Reading an antibody interface on a cupin domain-containing protein, one change at a time

The target is a cupin domain-containing protein from Psychrobacillus, and the binder is an antibody Fv with one heavy and one light chain. No binding measurement enters this account: the structures and the outcomes alike are computed.

Target sequence: MEYELLSPSSGKQMSFFKMIVSPGDGTEDPLMFHGGEECGFMLVGSLRLEIEGEVYFIDEGDSIYFDSSLPHRFTNDGDTNAVAVWTMTHSF
Starting design, heavy and light chains: VH: QVQLVQSGAEVKKPGSSVKVSCKASGYTSTSSVSNWVRQAPGQGLEWMGEINSQIGVVYYNEKFKAKATITADKSTSTAYMELSSLRSEDTAVYYCARGPKGNFSILEYWGQGTTVTVSS VL: DIQMTQSPSSLSASVGDRVTITCRASQDVNKFLNWYQQKPGKAPKLLIYYATRLQSGVPSRFSGSGSGTDFTFTISSLQPEDIATYFCQQGEYLPYTFGGGTKVEIK

Co-folded model of the target and the binder:
């Protein structure tokens, strides 16, 4: 996975970045969970998201929002790169 | 198998600076977020800040933002913290710590600590 | 900043006793609450994460409970090797904050 930070490197309440997820790549075990919220928008390709045991597929042009304290993971089950813009919040 | 190895103890004069290093080795199953935690003699633990070397974002505890500069070298799996304008109250053990992959706030792996002594 | 009020600050108990340590957060931290053990001259060691989950390799006599603001750490049967200082830490809000610690000794 590759990331490009689009918000300031001196961290604020929101981080905004571009993700490039190669085929078969994604987050691994254990499931991710952390404080805050996440929102994503697919530019190219698709991702499989698991959030609190429920599976969602987001395709090009789709968006998603979730509470990141819920256990979650995502993978690119396709055969081409998936490209998305993503934001995470941090509580202070 | 994960090891976080910190640079050795430092004895410094007031007004100088020190740069502590923390190299991750032995494995790859940790979070890319390196945390720094301070412990003054006989006292509790204070989180100083973190750097996510994968995304490139750094967060500071405001208490230490003017004192500490946190950086990382992704190619060597090494995090750094530089303390500037050292004073006697900066005498402490400085720990680096990392969480498990995917979990940022859990400090599972700790370096051995670097003692910084500031004396006149 | 989230204040973590840990109590007691110290305790003395006999081998085999049940030991209970509490942490109260000044705000709701959900289940983002960890417990660490620290022996003199050593780095802290993670025992419990996400309020209730036992870290791999940690003896089952250690446990954690709670969510929101009130958390409890328990040693079901105190052993000589459990002499240490114990800390809670919240991970919901930046900066992450630790409780003041509880020094546990054997009578």
């Amino acid at each position: 996975m590759e990331y490009e930070l689009l918000s300031p490197s001196s961290g604020k309440q929101m981080s905004f970045f571009k993700m490039i997820v190669s085929p078969g790549d994604g987050t691994e075990d254990p499931l991710m969970f952390h404080g805050g919220e996440e929102c994503g928008f697919m530019l190219v390709g698709s991702l499989r998201l698991e959030i609190e045991g429920e599976v969602y597929f987001i395709d090009e042009g789709d968006s998603i929002y979730f509470d990141s304290s819920l256990p979650h993971r995502f993978t690119n089950d396709g055969d081409t790169n998936a490209v998305a813009v993503w934001t995470m919040t941090h509580s202070f | 198998q994960v090891q976080l190895v910190q640079s050795g103890a430092e004895v410094k004069k007031p007004g100088s600076s020190v740069k502590v290093s923390c190299k991750a080795s032995g494995y790859t199953s940790t979070s890319s977020v390196s945390n720094w935690v301070r412990q003054a003699p006989g006292q509790g633990l204070e989180w100083m800040g973190e750097i996510n070397s994968q995304i490139g974002v750094v967060y500071y505890n405001e208490k230490f933002k003017a004192k500490a500069t946190i950086t990382a070298d992704k190619s060597t799996s090494t995090a750094y913290m530089e303390l500037s304008s050292l004073r006697s109250e900066d005498t402490a053990v400085y720990y680096c710590a990392r969480g498990p992959k995917g979990n940022f706030s859990i400090l599972e792996y700790w370096g051995q600590g670097t003692t910084v002594t500031v004396s006149s | 900043d989230i204040q973590m009020t840990q109590s007691p600050s110290s305790l003395s108990a006999s081998v085999g006793d049940r030991v209970t340590i509490t942490c109260r957060a000044s705000q709701d931290v959900n289940k983002f609450l960890n417990w660490y053990q620290q022996k003199p001259g050593k780095a802290p060691k993670l025992l419990i994460y996400y309020a209730t989950r036992l870290q791999s390799g940690v003896p089952s006599r250690f446990s954690g409970s709670g969510s929101g603001t009130d958390f409890t750490f328990t040693i079901s049967s105190l052993q000589p090797e459990d002499i240490a200082t114990y800390f809670c830490q919240q991970g919901e809000y930046l900066p992450y904050t630790f409780g003041g610690g509880t020094k546990v000794e054997i009578k």

Residues are numbered sequentially along each chain, without the usual antibody numbering gaps. The site poses a mixed chemical problem. The target offers greasy surface in Y3, L5, F17, F33 and F92, but weaves it together with polar residues such as S9, K12, H34, H90 and S91. Much of it is loop, with exposed backbone that wants hydrogen-bond partners. A binder has to cover the oily patches without stranding the polar groups.

The starting design spreads the work over both chains. Heavy I55 covers target Y3, L5 and F17, and heavy Y59 lies against G11, K12, H90 and F92. Light F32 covers F33, H34 and S69. Each variant below is compared with the template, meaning the best design so far.

1. Which direction does predicted binding move with heavy V58I + heavy G102F + light E92Q? Result: Upward; the variant is predicted to bind better and becomes the new template, carrying all three changes. Heavy G102 has no side chain to offer and only grazes M32, F33 and H34 of the target. F102 packs against P30 and F33, and its backbone pairs with that of F33. Heavy I58 keeps the backbone hydrogen bonds to S9 and G11 that V58 makes, while light Q92 remains at the margin near G35. The new aromatic contact is a plausible source of the gain, but the three changes arrive together, so none can claim it.

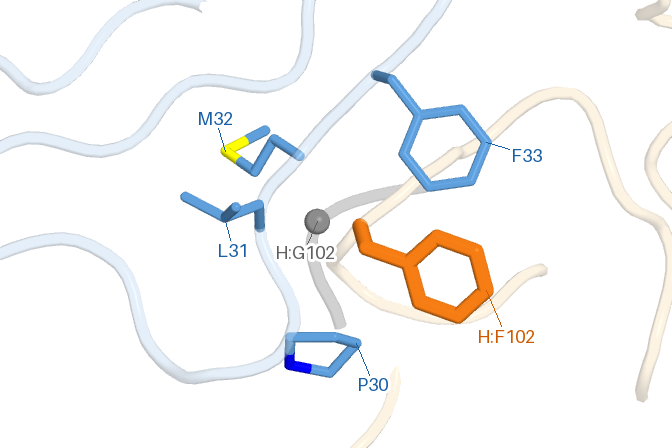
Heavy G102F with the old side chain in gray, the new one in orange, and target residues P30, L31, M32 and F33 in blue. These views use one predicted model apiece and draw its polar contacts as dashes; some don't hold up in repeat predictions, and the text doesn't count them.

2. Does the heavy Y59N variant retain, exceed, or fall short of the template's predicted binding? Result: It retains it, ranking about the same, and the template keeps Y59. The tyrosine packs on target G11, K12 and H90, and its side chain hydrogen-bonds to the backbone of M14 and S15. N59 gives nearly all of that up and only grazes K12. Neighboring heavy Y60 picks up a contact with S10, but I55 loses L5 and I58 loses its backbone bond to G11. On contacts alone one would expect a penalty, so they do not explain this flat prediction.

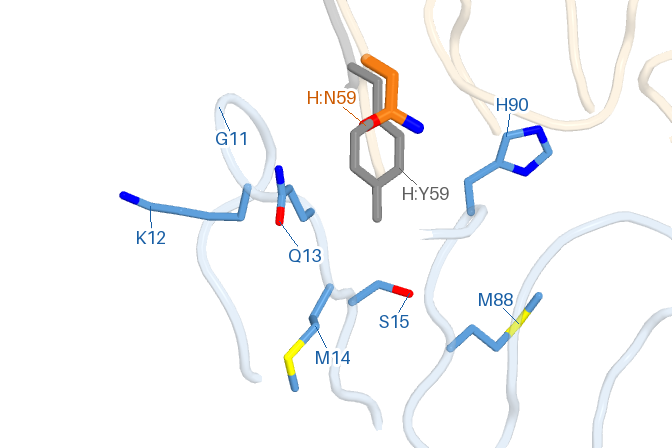
Heavy Y59N beside target residues G11, K12, Q13, M14, S15, M88 and H90.

3. Before heavy G56I + heavy F104L + light F32R goes on the order sheet: does it hurt predicted binding to the target? Result: Yes, by a wide margin, and the template stays as it was. In the template, heavy G56 sits lightly near target L5 and S9, heavy F104 packs on M32, H34 and M88, and light F32 covers F33, H34 and S69. The model cannot place this variant reliably, so there are no new contacts to interpret. Putting a charged arginine where an aromatic ring covers F33 may be part of the trouble, but this trio does not separate the three effects.

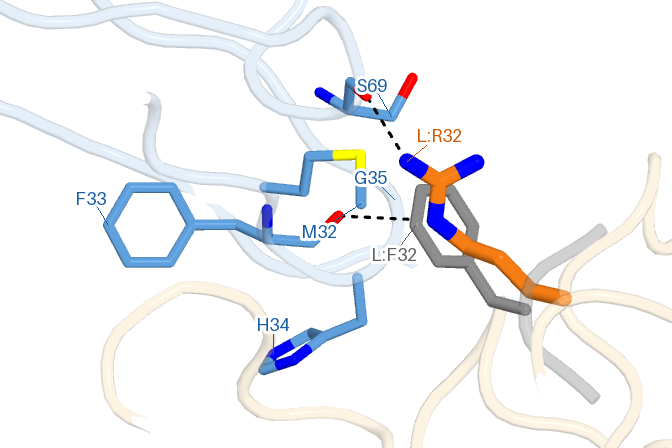
Light F32R beside target residues M32, F33, H34, G35 and S69.

4. Any predicted binding benefit from heavy I55P? Result: None; it is a liability, predicted to bind worse, and I55 stays in the template. P55 still touches the same target residues as I55, namely Y3, L5 and F17. The differences appear next door: I58 loses its backbone bond to G11, and Y59 leaves G11 and K12 for F92 and the backbone of Q13. Proline is rigid and has no backbone NH, so a likely reason is that it disturbs the loop rather than the contact itself.

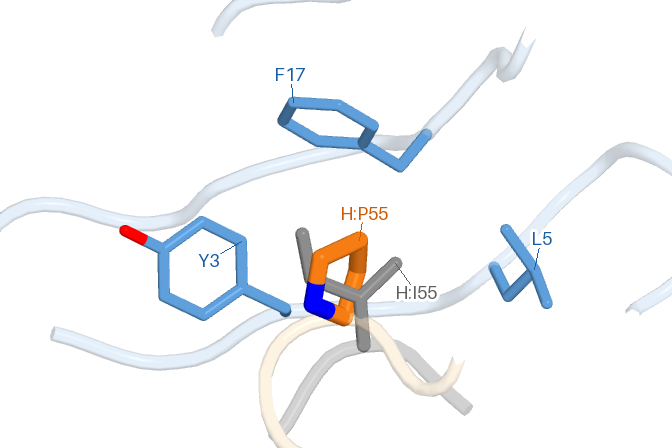
Heavy I55P beside target residues Y3, L5 and F17.

5. Which way does predicted binding go with heavy F102L? Result: Downward; the variant is predicted to be worse, and F102 stays. The phenylalanine packs on target P30 and F33 and shares a backbone hydrogen bond with F33. L102 loses all of this and rests on T27 and M32 instead. Y59 gains F92 but gives up its bond to the backbone of S15. Leucine is greasy too, so the likely shortfall is the flat aromatic face that phenylalanine offers. This time the change stands alone, so the loss belongs to position 102.

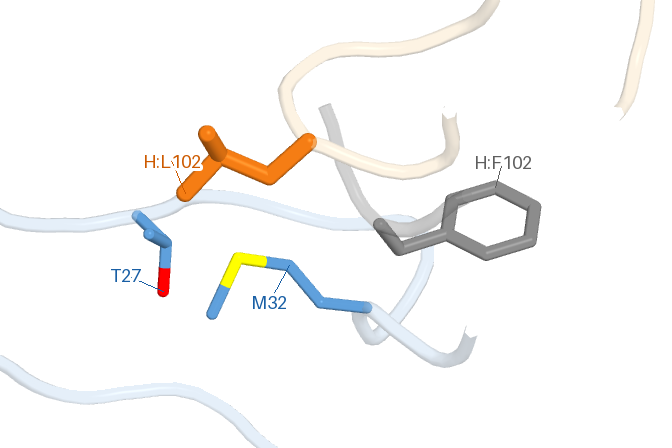
Heavy F102L, with the old binder laid onto the new pose, beside target residues T27 and M32.

6. Does heavy G56L retain, exceed, or fall short of the template's predicted binding? Result: It falls far short, and G56 stays. Glycine here only grazes target L5 and S9, and the much larger leucine does no more than that. Meanwhile I55 loses its packing on L5, and Y59 loses its bond to the backbone of S15. The inference is that this turn has no room for a side chain, so the added bulk disturbs its neighbors and earns nothing in return.

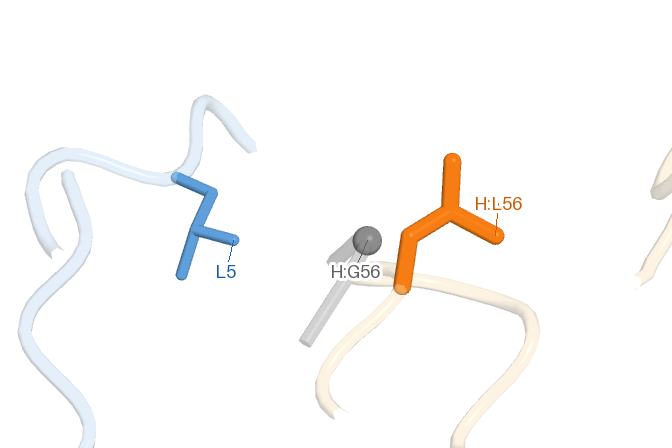
Heavy G56L beside target residue L5.

7. Would ordering heavy Q54F + heavy F102V + light Y96H hurt predicted binding? Result: Yes, it is predicted to suffer, and the template is unchanged. Heavy F54 packs on target Y3 just as Q54 does. V102 holds P30 and the backbone bond to F33, but swaps side-chain packing on F33 for L31. Light Y96 grazes H90, whereas H96 finds no lasting partner. The smaller, non-aromatic side chain at 102 is a reasonable suspect given F102L, though the blame cannot be divided among the three.

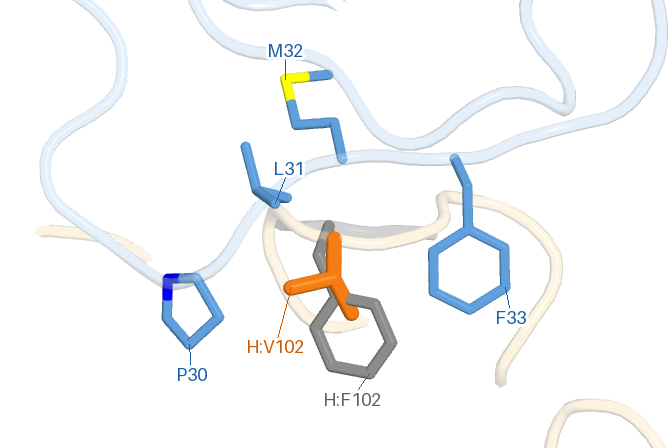
Heavy F102V beside target residues P30, L31, M32 and F33.

8. Any predicted benefit from heavy F102Y? Result: No benefit and no harm; it ranks about the same, and the template keeps F102. Y102 stays on target P30 and F33, adds M32, and preserves the backbone bond to F33. Elsewhere, I58 loses its backbone bond to G11, and Y59 trades G11 and K12 for F92. Tyrosine keeps the aromatic ring, which probably explains why it is tolerated where leucine is not.

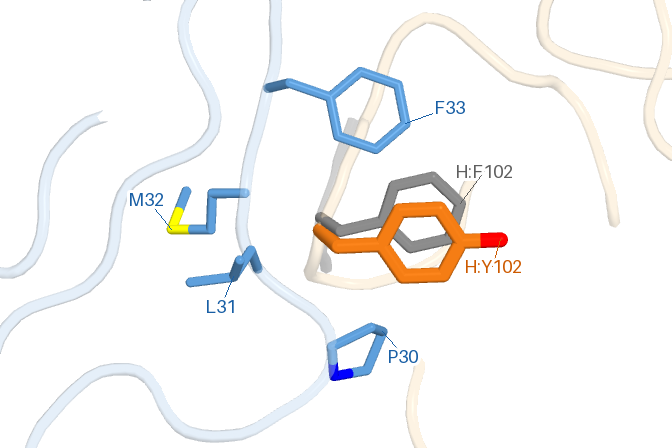
Heavy F102Y beside target residues P30, L31, M32 and F33.

9. Which direction does predicted binding move with heavy K101R + heavy F104P + light Y96F? Result: Upward; the variant is predicted to be better, and all three changes enter the template. Heavy R101 grazes target M32 just as K101 does. F104 packs on M32, H34 and M88, while P104 moves to F92. Light Y96 only brushes H90, but F96 packs firmly on it. Light F32 also gains G35, and light L94 lets go of H90. Losing the tyrosine's hydroxyl may suit a greasier contact at 96, but the gain belongs to the trio as a whole.

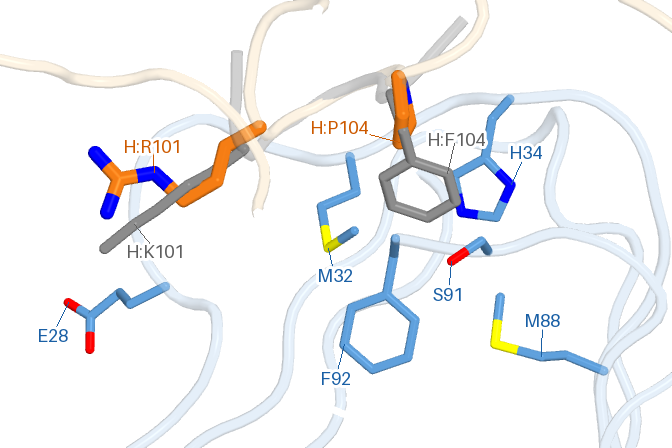
Heavy F104P and K101R beside target residues E28, M32, H34, M88, S91 and F92.

10. Does light G91M retain, exceed, or fall short of the template's predicted binding? Result: It falls far short, and G91 stays. The glycine's backbone hydrogen-bonds to target H90. M91 loses that bond and finds no steady contact of its own, and the whole binder shifts on the target. Heavy Y59 slides from K12 and Q13 to H90 and F92, and light F32 reaches M32. The likely reason is size: a long side chain does not fit where the backbone needs to come close.

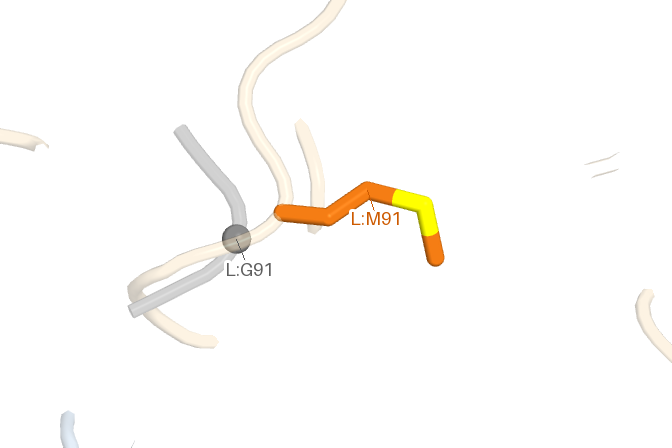
Light G91M, with no target residue near enough to be drawn.

11. Is heavy V57L going to hurt predicted binding if it is ordered? Result: No, it is predicted to help, and L57 joins the template. V57 packs on target L5 and S15; L57 keeps both and adds F92. Heavy P104 and light F96 each gain S91, and light L94 regains H90. There are costs: I55 lets go of L5 and F17, and F102 loses its backbone bond to F33. Leucine's greater length and greasy surface plausibly let it bridge L5 and F92. As a single change, it earns this gain itself.

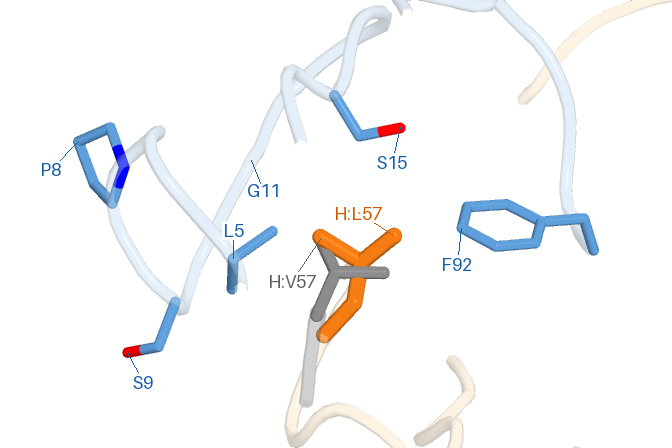
Heavy V57L beside target residues L5, P8, S9, G11, S15 and F92.

12. Any predicted binding benefit from light F32Q? Result: None; it is a serious liability, predicted to be far worse, and F32 stays. The phenylalanine packs on target F33, H34, G35 and S69. Q32 still packs on H34 and G35, and its side chain hydrogen-bonds to S69 and to the backbone of F33, yet the packing on F33 is gone. Two new hydrogen bonds evidently do not make up the difference in the prediction, probably because a polar side chain is a poor substitute for an aromatic ring against F33.

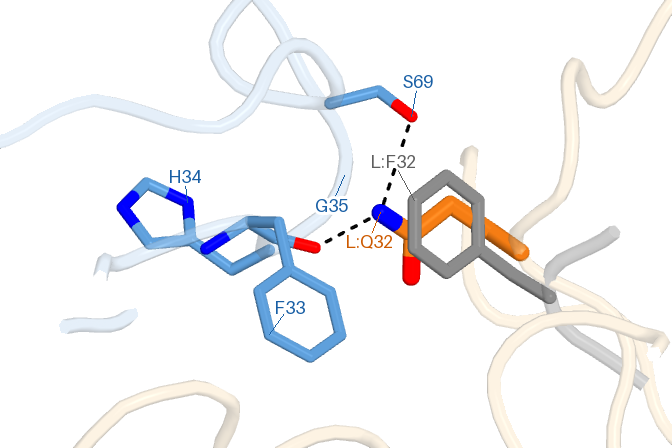
Light F32Q beside target residues F33, H34, G35 and S69.

13. Which way does predicted binding move with heavy I58V + heavy F102D + light Q92D? Result: Downward; it is predicted to be worse, and the template holds. Heavy V58 makes the same backbone bonds to target S9 and G11 as I58, and light D92 grazes G35, G36 and H90 just as Q92 does. The visible difference is at 102, where F102 packs on P30, M32 and F33. D102 keeps only P30, though it has a backbone bond to F33. A charged side chain suits that greasy surface badly, which makes it the likeliest culprit, but the trio leaves this unproven.

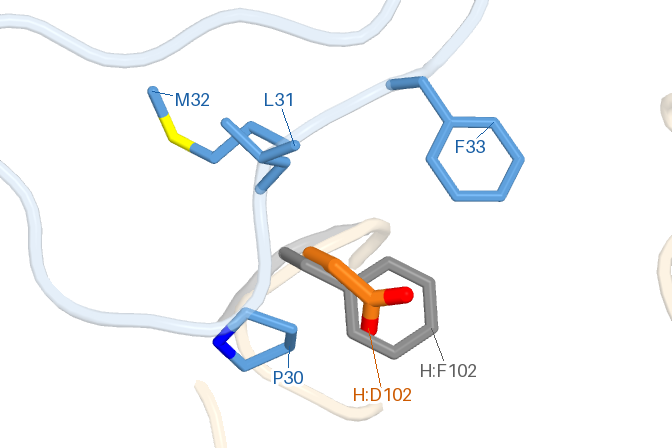
Heavy F102D beside target residues P30, L31, M32 and F33.

14. Does light Y50V retain, exceed, or fall short of the template's predicted binding? Result: It retains it, at about the same rank, and the template keeps Y50. Both side chains pack on target F33, and with V50 in place, neighboring light R53 reaches F33 too. Valine is smaller but still greasy, which may be all this spot requires.

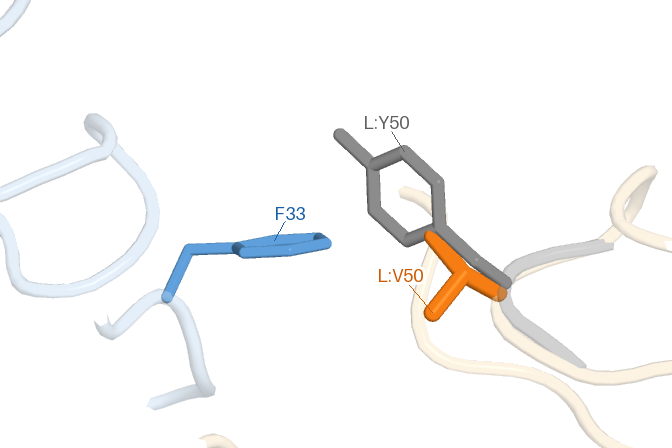
Light Y50V beside target residue F33.

15. Before heavy R101K is ordered: does it hurt predicted binding? Result: No, it is essentially neutral, and R101 stays. R101 merely grazes target M32, while K101 forms a salt bridge with E28. That bridge brings no predicted gain, perhaps because such a pairing near the surface is offset by the water both charges give up. The result also suggests that K101R contributed little when it arrived alongside F104P and Y96F.

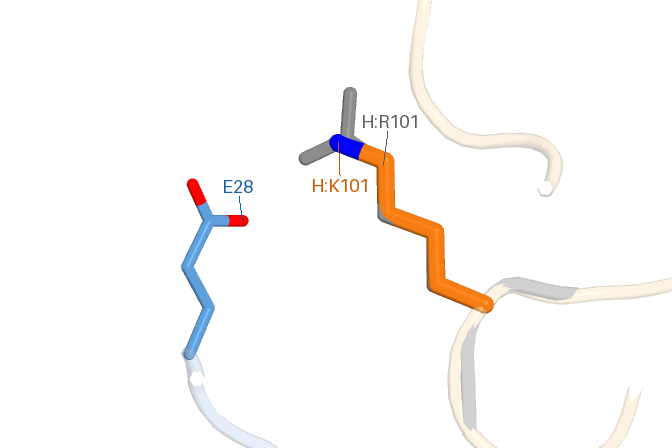
Heavy R101K beside target residue E28.

16. Any predicted benefit from heavy R101E + heavy F102N + heavy P104N? Result: None; the variant is predicted to be far worse, and the template is unchanged. E101 grazes target M32 as R101 does. N102 keeps P30 and M32 and hydrogen-bonds to the backbone of L31, but its side chain no longer packs on F33. N104 keeps S91 and trades packing on F92 for a bond to its backbone. Heavy S105 even gains bonds to H90 and the backbone of G35. Heavy L57, however, loses F92, and light L94 loses its backbone bond to Q13. Polar contacts replacing greasy ones is the probable theme, with no way to rank the three changes.

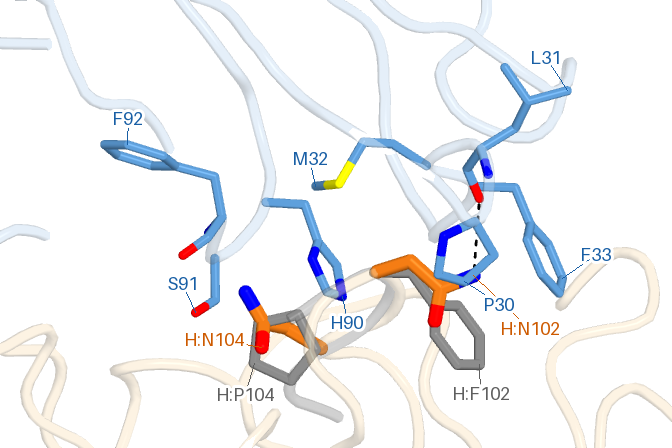
Heavy F102N and P104N beside target residues P30, L31, M32, F33, H90, S91 and F92.

17. Which direction does predicted binding move with heavy E50D + heavy I58K + heavy Y59I? Result: Sharply downward, and the template stands. D50 keeps the hydrogen bond to target S91 but loses the packing on it. K58 retains the backbone bonds to S9 and G11. Y59 packs on G11, K12 and Q13 and bonds to the backbone of S15; I59 only grazes G11, K12 and S91. Isoleucine cannot make a side-chain hydrogen bond, which may matter, but Y59N was neutral on an earlier template, so the fault cannot be pinned on 59.

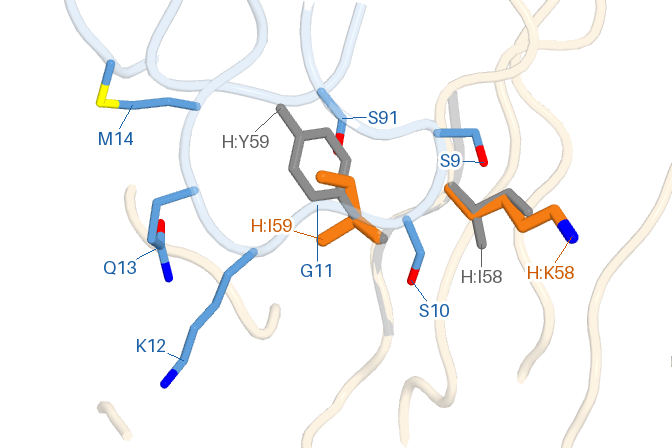
Heavy Y59I and I58K beside target residues S9, S10, G11, K12, Q13, M14 and S91.

The best design overall is the template that emerged from heavy V57L. It differs from the start by heavy V57L, V58I, K101R, G102F and F104P and light E92Q and Y96F, and is predicted to bind far better.

Final design, heavy and light chains: VH: QVQLVQSGAEVKKPGSSVKVSCKASGYTSTSSVSNWVRQAPGQGLEWMGEINSQIGLIYYNEKFKAKATITADKSTSTAYMELSSLRSEDTAVYYCARGPRFNPSILEYWGQGTTVTVSS VL: DIQMTQSPSSLSASVGDRVTITCRASQDVNKFLNWYQQKPGKAPKLLIYYATRLQSGVPSRFSGSGSGTDFTFTISSLQPEDIATYFCQQGQYLPFTFGGGTKVEIK

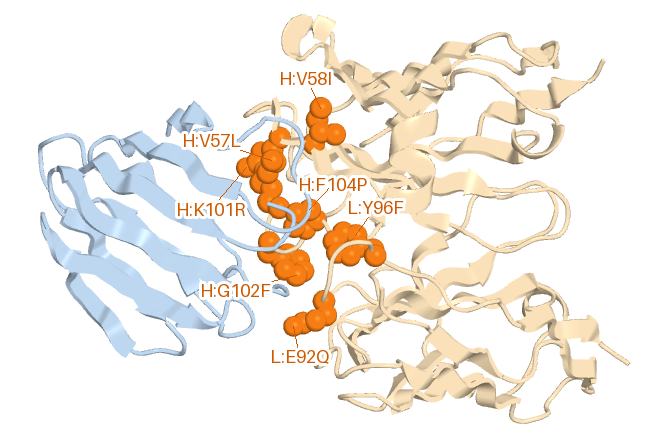
The whole final complex, with the target in pale blue, the binder in pale orange, and the side chains that differ from the start as orange spheres.

What does this target want from a binder? Above all, the predictions favor greasy side chains over its greasy patches. Light 32 needs an aromatic ring against F33: glutamine alone is far worse, and arginine appears only in a failing trio. Heavy 102 favors phenylalanine or tyrosine over P30 and F33. Leucine alone is worse there, and valine, aspartate and asparagine occur only in losing combinations. Heavy 57 favors leucine, which spans L5, S15 and F92.

Two glycines look just as important for what they lack. Heavy 56 and light 91 are both predicted to suffer badly when a large side chain is added, and light G91 also supplies a backbone bond to H90. Proline is best avoided at heavy 55, where isoleucine serves well.

Other positions are more forgiving or less settled. Light 50 accepts tyrosine or valine, and heavy 101 accepts arginine or lysine. Proline at heavy 104 and phenylalanine at light 96 arrived together in a winning trio, so their separate worth is unknown. Heavy 59 remains puzzling, since asparagine is neutral and isoleucine was tried only in company. The broad lesson is that extra hydrogen bonds or a salt bridge did not, in these predictions, make up for lost packing on F33 and F92.